# Substitutions in an antibody Fv modelled against a bacterial beta-hydroxylase domain protein

The target was a bacterial protein containing an aspartyl/asparaginyl beta-hydroxylase domain, and the sequence used may represent only one domain of it. The site spanned several strands and adjoining loops, with aromatic, aliphatic and charged side chains. All structures and outcomes reported here were computed, and none was measured experimentally.

Target sequence: IRDNAPNLMFSRLRPQTHIPPHHGMTNTRLVVHLPLIVPEGCWFRVGNDTRPWIEGQAWVFDDSILHEAMNPTAQDRVILMWDVWNP

Starting Fv: VH: QVQLKESGPGLVAPSQSLSITCTVSGFSHTYPDDNWVRQPPGKGLEWLGMIKWNDKKHYNSALKSRLSISKDNSKSQVFLKMNSLHTDDTARYYCARDLFGIFSYWGQGTTLTVSS VL: DIQMTQSPASLSASVGETVTITCRASGNIGILLAWYQQKQGKSPQLLVYYANLLADGVPSRFSGSGSGTQYSLKINSLQPEDFGSYYCQHTYSYPYTFGGGTKLEIK

Modelled complex:
């Protein structure tokens, strides 16, 4: 883990893949998802808020809140993902 | 408590048009898709069509020429219109709401009888 | 359009038995398969989604399995409230088609 600096990465969620509910280890971090390629039917849940990823529309969430992802489709979902420090 | 309730005319003559309204209450999600499903007496379920949260529409291929689905978000209502009714259209008509292909919410259904 | 072929069309069983209902898709639908229970005079109720995930409140004696084109709903240790009709449905592509149904009756 780099000092204080957010990491930028591409995140591929493969077909028929479920990331079970989980949360991050610290509450000092906000995570940004910028969807790039999203097959219809994919969703992301933070707490009680479940949404599709919409291409080009960023979503910012608190990593310490329970979150869950699902790609039930036959195609890859690709987002650009990074975190920012939450003072 | 999410509730869906269908209302329609009950009895209609052949060749007339059907209009059914689905009223949704208690729902807090912003990306729902709404579906219409019918069931003739003693028979199975038939998907008729749907309107997505973003207003895109899809219809049963065999019925597409006779169907129209619309909604009024300000009233939390979804509408089914079907033209040129036949006696074969006699069925119980349900609205169902899905999130991402998961049909968790169904109305009680309303019965349509098409008879001369 | 993808067609769903469900079997058997009807099934008689006793309380305490284990039954399996099957559904076959005419094309690959991956995991986008759901199962519903419908009791006489009532609306369908979701049992299973994404082929094998139980809906909230559904007893663990129900289980779904399968992928691709072949799917099953298994009901262990049948209870009196389990008798009724069962339907599969895919949500892979439009139109969203249902199987023909299975009527589960008391033997």
């Amino acid at each position: 883990i780099r000092d204080n600096a957010p990491n930028l990465m591409f995140s591929r969620l493969r077909p028929q893949t479920h990331i079970p509910p989980h949360h991050g280890m610290t509450n000092t971090r906000l995570v940004v998802h910028l969807p790039l390629i999203v097959p219809e039917g994919c969703w992301f849940r933070v707490g009680n808020d479940t949404r599709p990823w919409i291409e080009g529309q960023a979503w910012v969430f608190d990593d310490s809140i329970l979150h869950e992802a699902m790609n039930p489709t036959a195609q890859d979902r690709v987002i650009l993902m990074w975190d920012v420090w939450n003072p | 408590q999410v509730q869906l309730k269908e209302s329609g005319p009950g009895l209609v003559a052949p060749s007339q048009s059907l209009s059914i309204t689905c009223t949704v209450s208690g729902f807090s999600h912003t990306y729902p898709d709404d579906n219409w499903v019918r069931q003739p007496p003693g028979k199975g379920l038939e998907w008729l069509g749907m309107i997505k949260w973003n207003d895109k529409k899809h219809y049963n291929s065999a019925l597409k020429s006779r169907l129209s689905i619309s909604k009024d978000n300000s009233k939390s209502q979804v509408f089914l219109k079907m033209n040129s009714l036949h006696t074969d259209d006699t069925a119980r008509y349900y609205c169902a709401r899905d999130l991402f292909g998961i049909f968790s919410y169904w109305g009680q259904g309303t019965t349509l009888t098409v008879s001369s | 359009d993808i067609q769903m072929t469900q079997s058997p069309a009807s099934l008689s069983a006793s309380v305490g038995e284990t039954v399996t209902i099957t559904c076959r898709a005419s094309g690959n639908i991956g995991i986008l398969l759901a199962w519903y229970q419908q009791k006489q005079g009532k609306s369908p109720q979701l049992l299973v989604y994404y082929a094998n995930l139980l809906a909230d409140g559904v007893p663990s004696r129900f289980s779904g399995s399968g992928s691709g084109t072949q799917y099953s709903l298994k009901i262990n240790s049948l209870q009196p409230e389990d008798f009724g009709s069962y339907y599969c449905q895919h949500t892979y592509s439009y139109p969203y088609t249902f199987g023909g149904g299975t009527k589960l009756e008391i033997k």

Antibody residues carry the prefix H: (heavy) or L: (light), and target residues have none. Numbering is sequential along each chain and follows no antibody scheme. Each variant was compared with the parent sequence, meaning the best design up to that point.

## 1. L:I31G

L:I31G, in CDR-L1, ranked far lower than the parent sequence. The isoleucine had packed against Gln16 and Pro72, and the glycine variant could not be placed reliably on the target. Glycine has no side chain to cover the proline ring and may also have loosened the loop.

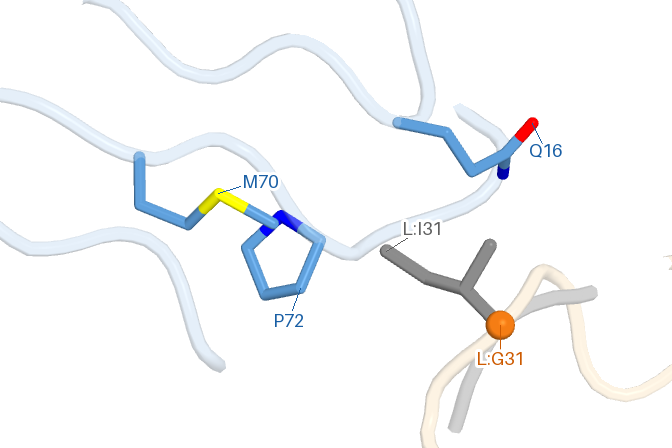
L:I31G near Gln16, Met70 and Pro72, with the old side chain in gray, the new residue in orange and target residues in blue. Here and below, any dashes link polar atoms that lie close in one sampled model; some don't hold up in repeat predictions, and the text doesn't count them.

## 2. L:Y50F and L:Y92F

Together, L:Y50F and L:Y92F ranked far lower. In CDR-L2, L:Tyr50 had hydrogen-bonded to Trp43 and packed against Met70 and Pro72, whereas L:Tyr92 in CDR-L3 only grazed Ala74. The variant's binding mode was uncertain. Loss of the L:Tyr50 hydroxyl was a plausible cause, although the pairing left this unproven.

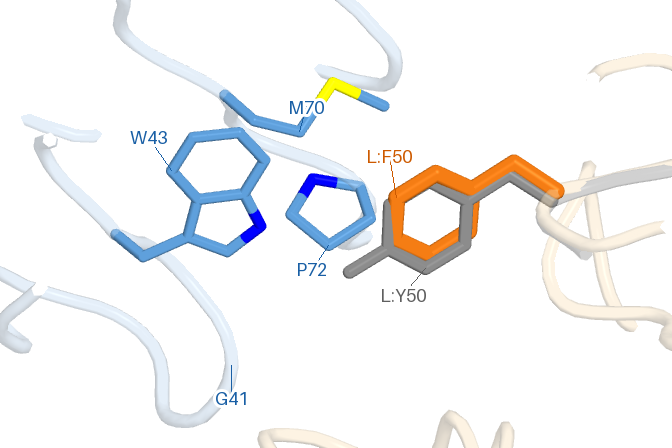
L:Y50F with Gly41, Trp43, Met70 and Pro72, the variant laid onto the parent's pose.

## 3. H:Y31S

The CDR-H1 substitution H:Y31S lowered the ranking. The tyrosine had lain against Arg51 and Pro52, and no dependable complex emerged with serine. An aromatic ring offers a broad face to arginine and proline, which serine was probably too small to replace.

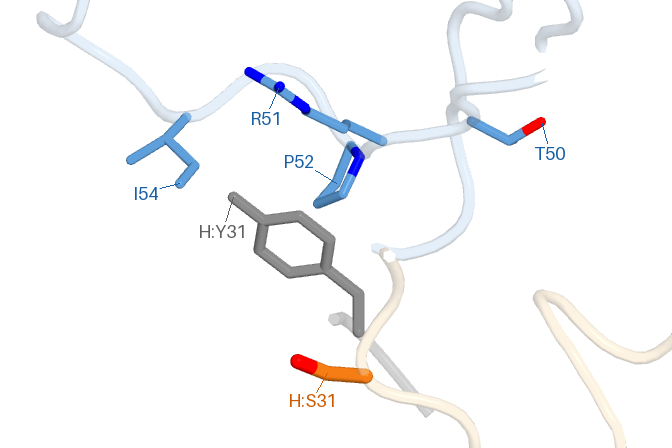
H:Y31S beside Thr50, Arg51, Pro52 and Ile54.

## 4. L:I29V

L:I29V left the ranking essentially unchanged, and the parent sequence was retained. Neither side chain at this CDR-L1 position touched the target consistently, so removing one carbon apparently mattered little.

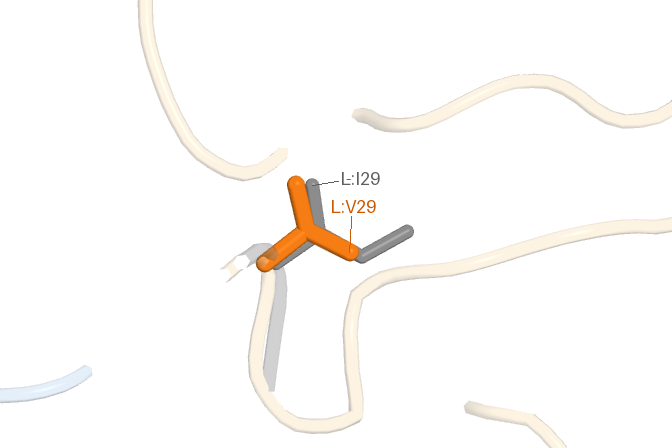
L:I29V, with no target residue close enough to draw.

## 5. H:Y31T and L:Y92F

A variant combining H:Y31T with L:Y92F ranked far lower. Its position on the target was poorly defined. Threonine, like serine, lacks the ring that had covered Arg51 and Pro52, but a contribution from L:Y92F, near Ala74, could not be excluded.

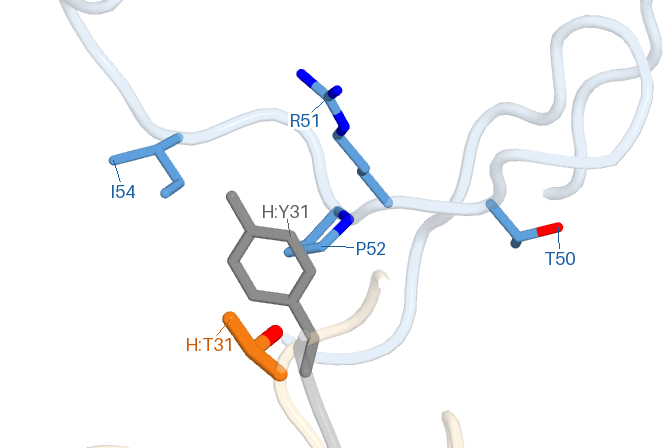
H:Y31T beside Thr50, Arg51, Pro52 and Ile54.

## 6. H:G101N and L:L53W

H:G101N with L:L53W ranked higher and became the parent sequence. Neither original residue had made a steady contact. The new tryptophan in CDR-L2 packed against His18, Trp43 and Met70, while the asparagine in CDR-H3 merely brushed Gly41. L:Tyr92 also settled against Ala74. The large indole, reaching across three strand residues, seemed the likelier source of the gain, but the two substitutions had arrived together.

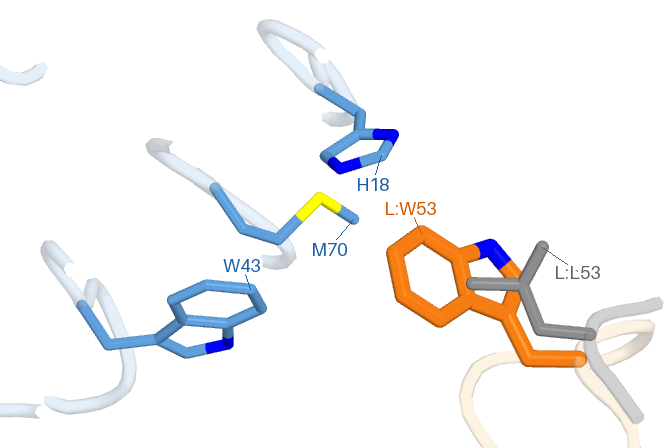
L:L53W with His18, Trp43 and Met70.

## 7. H:K57E and H:H58Y

The CDR-H2 pair H:K57E and H:H58Y ranked about level with the parent sequence and was not kept. Neither position engaged the target steadily before or after, which probably explained why even a charge reversal was tolerated.

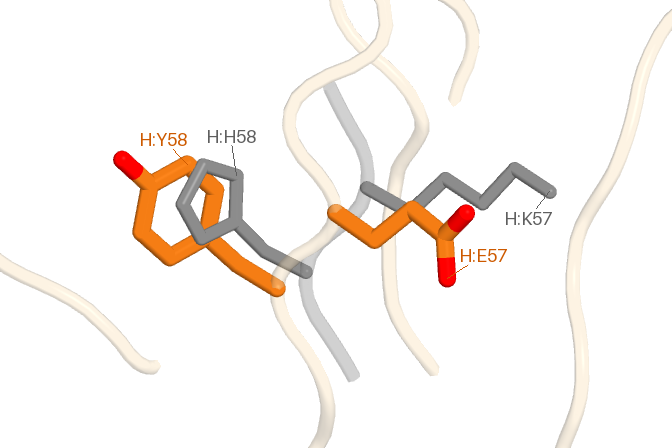
H:K57E and H:H58Y, with no target residue within drawing range.

## 8. L:Y50W

With L:Y50W, the design ranked far lower. No reliable arrangement replaced the tyrosine's hydrogen bond to Trp43 and its packing on Met70 and Pro72. Tryptophan is bulkier and, like the phenylalanine of variant 2, has no hydroxyl. The position therefore appeared to need tyrosine's particular shape and polar tip.

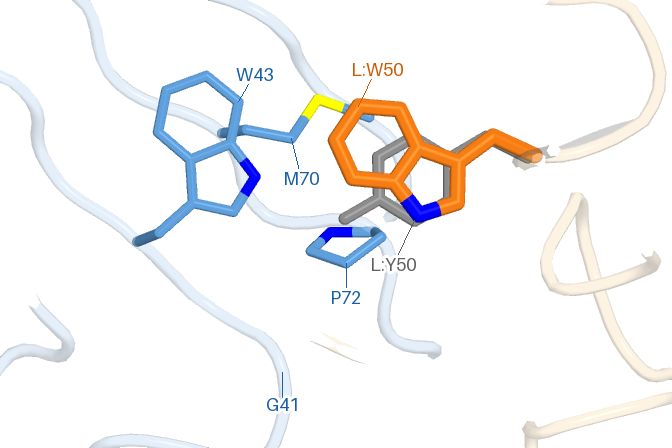
L:Y50W among Gly41, Trp43, Met70 and Pro72.

## 9. H:K52Y and L:W53Q

Introducing H:K52Y and L:W53Q sent the ranking far lower. H:Lys52 in CDR-H2 had packed against Glu40 and formed a salt bridge with it, and L:Trp53 had covered His18, Trp43 and Met70. The modelled docking became uncertain. A positive charge and a large ring were removed at once, so their effects could not be separated.

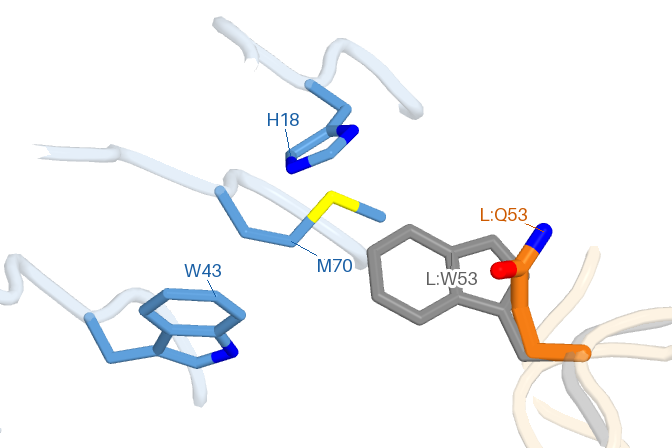
L:W53Q with His18, Trp43 and Met70, the variant superimposed on the parent's pose.

## 10. L:Y94R

L:Y94R, in CDR-L3, ranked higher and was carried forward. The tyrosine had made only marginal contact with Glu40, whereas arginine formed a salt bridge to it. The carboxylate now had a positive partner from each antibody chain, a likely reason for the improvement.

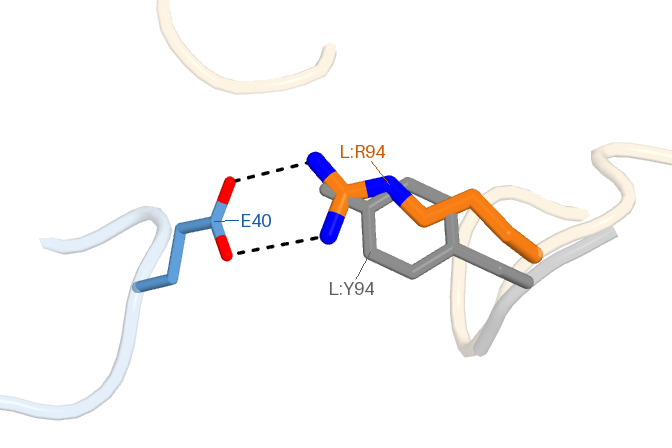
L:Y94R next to Glu40.

## 11. H:I102K

The CDR-H3 variant H:I102K also ranked higher, becoming the new parent sequence. Neither isoleucine nor lysine held a stable contact with the target, so the contacts did not explain the gain.

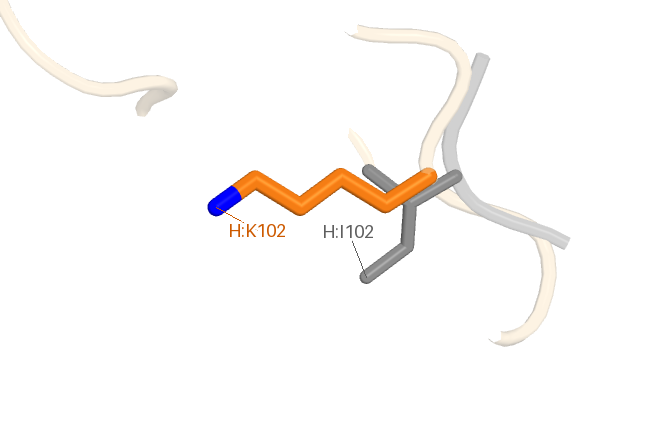
H:I102K, with no target residue near enough to show.

## 12. H:F100L

H:F100L ranked lower. The CDR-H3 phenylalanine had packed against Trp43, Thr50, Arg51 and Pro52. Leucine kept Trp43 and Thr50 but lost Arg51 and Pro52, suggesting that hydrophobicity alone was insufficient and that the ring's reach was needed to span this surface.

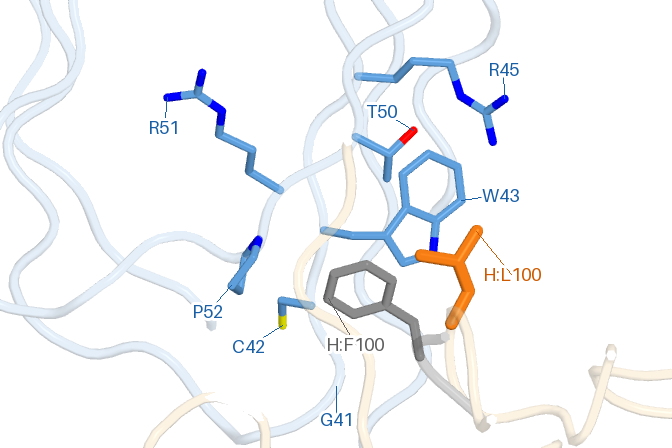
H:F100L amid Gly41, Cys42, Trp43, Arg45, Thr50, Arg51 and Pro52.

## 13. L:W53F and L:R94Y

The combination of L:W53F and L:R94Y ranked far lower. The smaller phenylalanine retained His18 but no longer reached Trp43 or Met70, and tyrosine traded the Glu40 salt bridge for a glancing contact. A close approach between the like charges of H:Asp33 and Glu40 also disappeared, but any relief was evidently outweighed.

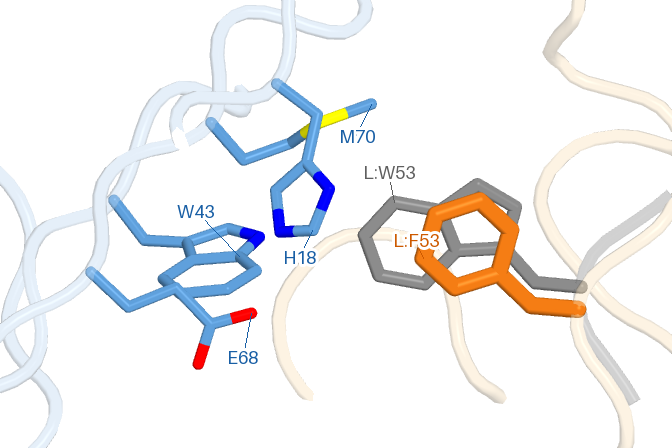
L:W53F with His18, Trp43, Glu68 and Met70.

## 14. H:K52Y

On its own, H:K52Y ranked far lower. Tyrosine still packed against Glu40 and hydrogen-bonded to it, but the salt bridge was gone. A neutral donor thus seemed a poor replacement for a positive charge, perhaps especially with the acidic H:Asp33 nearby.

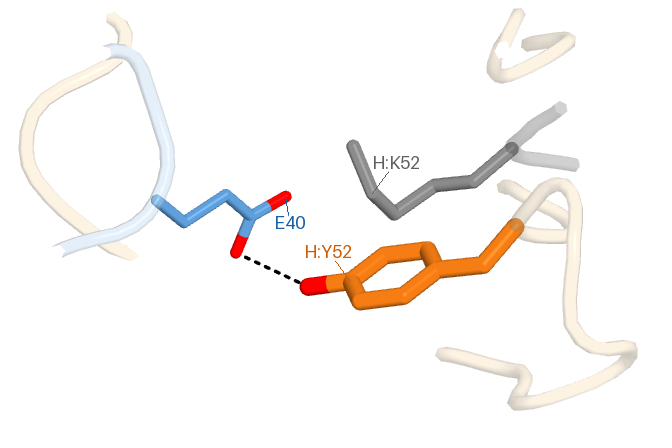
H:K52Y next to Glu40.

## 15. L:W53S

The ranking fell with L:W53S. Serine kept none of the tryptophan's packing on His18, Trp43 and Met70, and the loss of the H:Asp33 approach to Glu40 again failed to compensate. This single substitution supported a real contribution from the indole in variant 6.

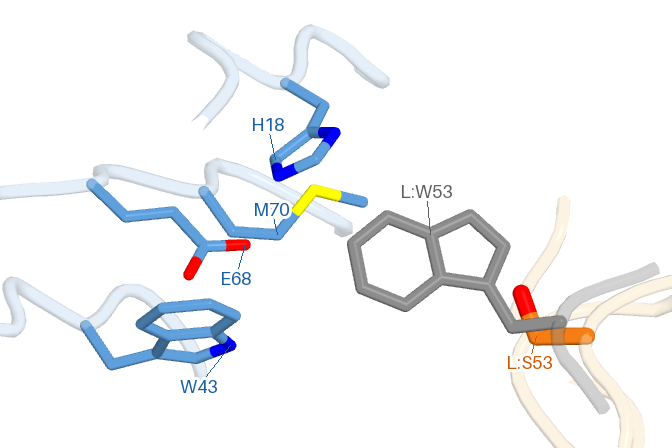
L:W53S with His18, Trp43, Glu68 and Met70.

## 16. H:Y31S

Repeated in the current parent sequence, H:Y31S again ranked lower. Serine made no steady contact where tyrosine had covered Arg51 and Pro52, and H:Lys52 also lost its packing against Glu40. The ring may therefore have helped seat the neighboring heavy-chain loop as well.

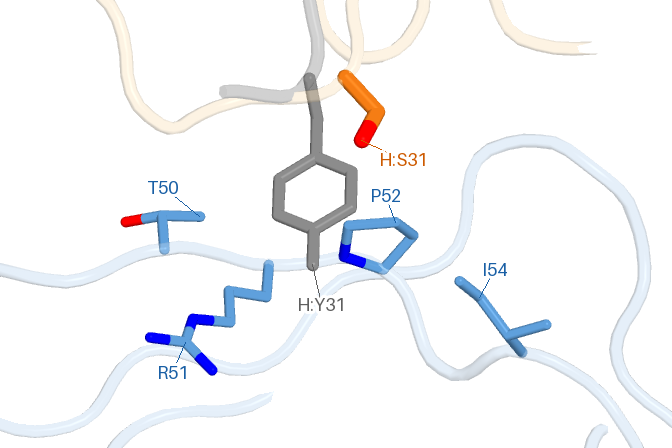
H:Y31S near Thr50, Arg51, Pro52 and Ile54.

## 17. L:R94Y

Reverting L:R94Y alone gave a lower ranking. This time the tyrosine hydrogen-bonded to Glu40 in place of the arginine's salt bridge. As at H:52, the predictions preferred a charged partner for this carboxylate to a neutral one.

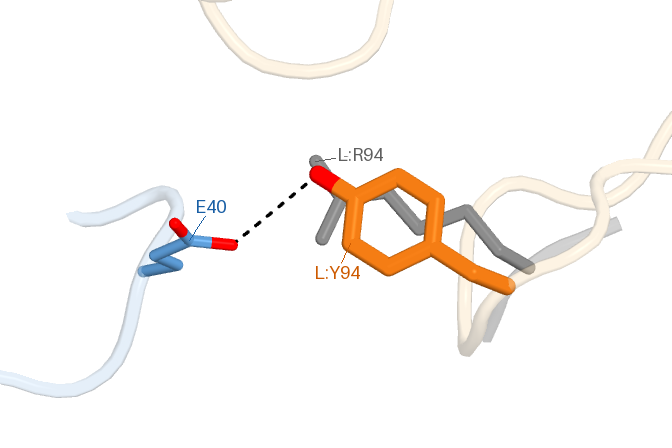
L:R94Y next to Glu40.

## 18. L:Y92F

L:Y92F alone ranked about the same as the parent sequence and was not adopted. Both rings packed against Ala74, so the hydroxyl appeared dispensable. This pointed to L:Y50F and H:Y31T as the main causes of the drops in variants 2 and 5, although those had a different parent.

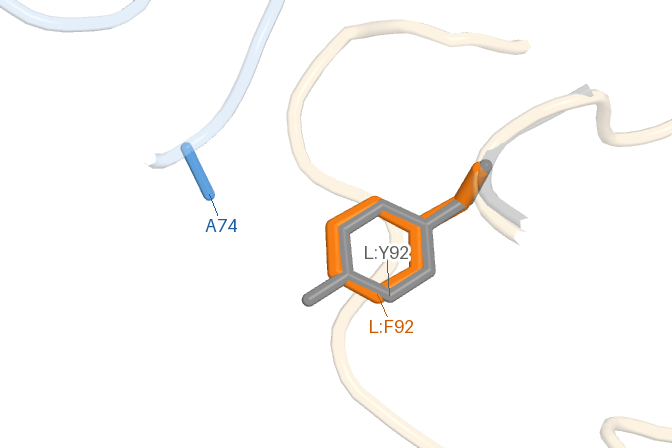
L:Y92F beside Ala74.

## Final design

The best design was variant 11, which carried H:G101N, H:I102K, L:L53W and L:Y94R. It ranked far higher than the starting Fv, and its interface was predicted with confidence.

Final Fv: VH: QVQLKESGPGLVAPSQSLSITCTVSGFSHTYPDDNWVRQPPGKGLEWLGMIKWNDKKHYNSALKSRLSISKDNSKSQVFLKMNSLHTDDTARYYCARDLFNKFSYWGQGTTLTVSS VL: DIQMTQSPASLSASVGETVTITCRASGNIGILLAWYQQKQGKSPQLLVYYANWLADGVPSRFSGSGSGTQYSLKINSLQPEDFGSYYCQHTYSRPYTFGGGTKLEIK

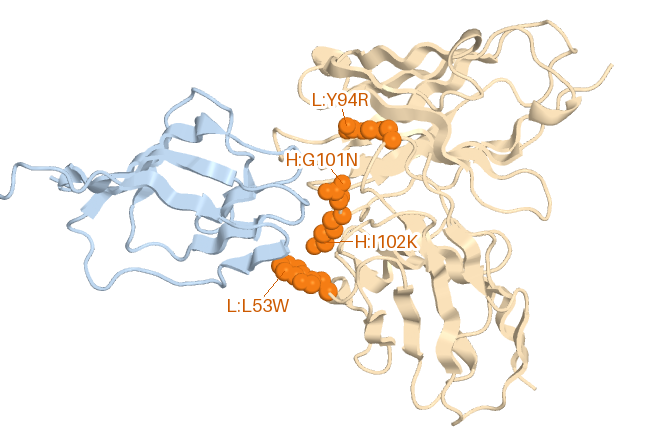
The whole final complex, with the target in pale blue, the binder in pale orange and the side chains that differ from the start as orange spheres.

## What the predictions favored at this site

The predictions favored large aromatic side chains over the target's strands and prolines. H:Phe100 spanned Trp43, Thr50, Arg51 and Pro52, H:Tyr31 covered Arg51 and Pro52, and L:Trp53 lay across His18, Trp43 and Met70. L:50 was best left as tyrosine, hydrogen-bonded to Trp43, while L:Ile31 supplied aliphatic packing against Gln16 and Pro72. At L:92, either tyrosine or phenylalanine served against Ala74.

Glu40 was best met by positive charges at both H:52 and L:94. H:Lys102 was also favored, for reasons the contacts did not reveal. H:His29, H:Trp53 and L:Leu32 made further contacts but were never varied, nor was H:Asp33, whose charge lay close to Glu40.

The changes to avoid, on these predictions, were smaller side chains at H:31, H:100, L:31 or L:53, another aromatic in place of L:Tyr50, and a neutral residue in place of either salt bridge to Glu40, even one able to form a hydrogen bond.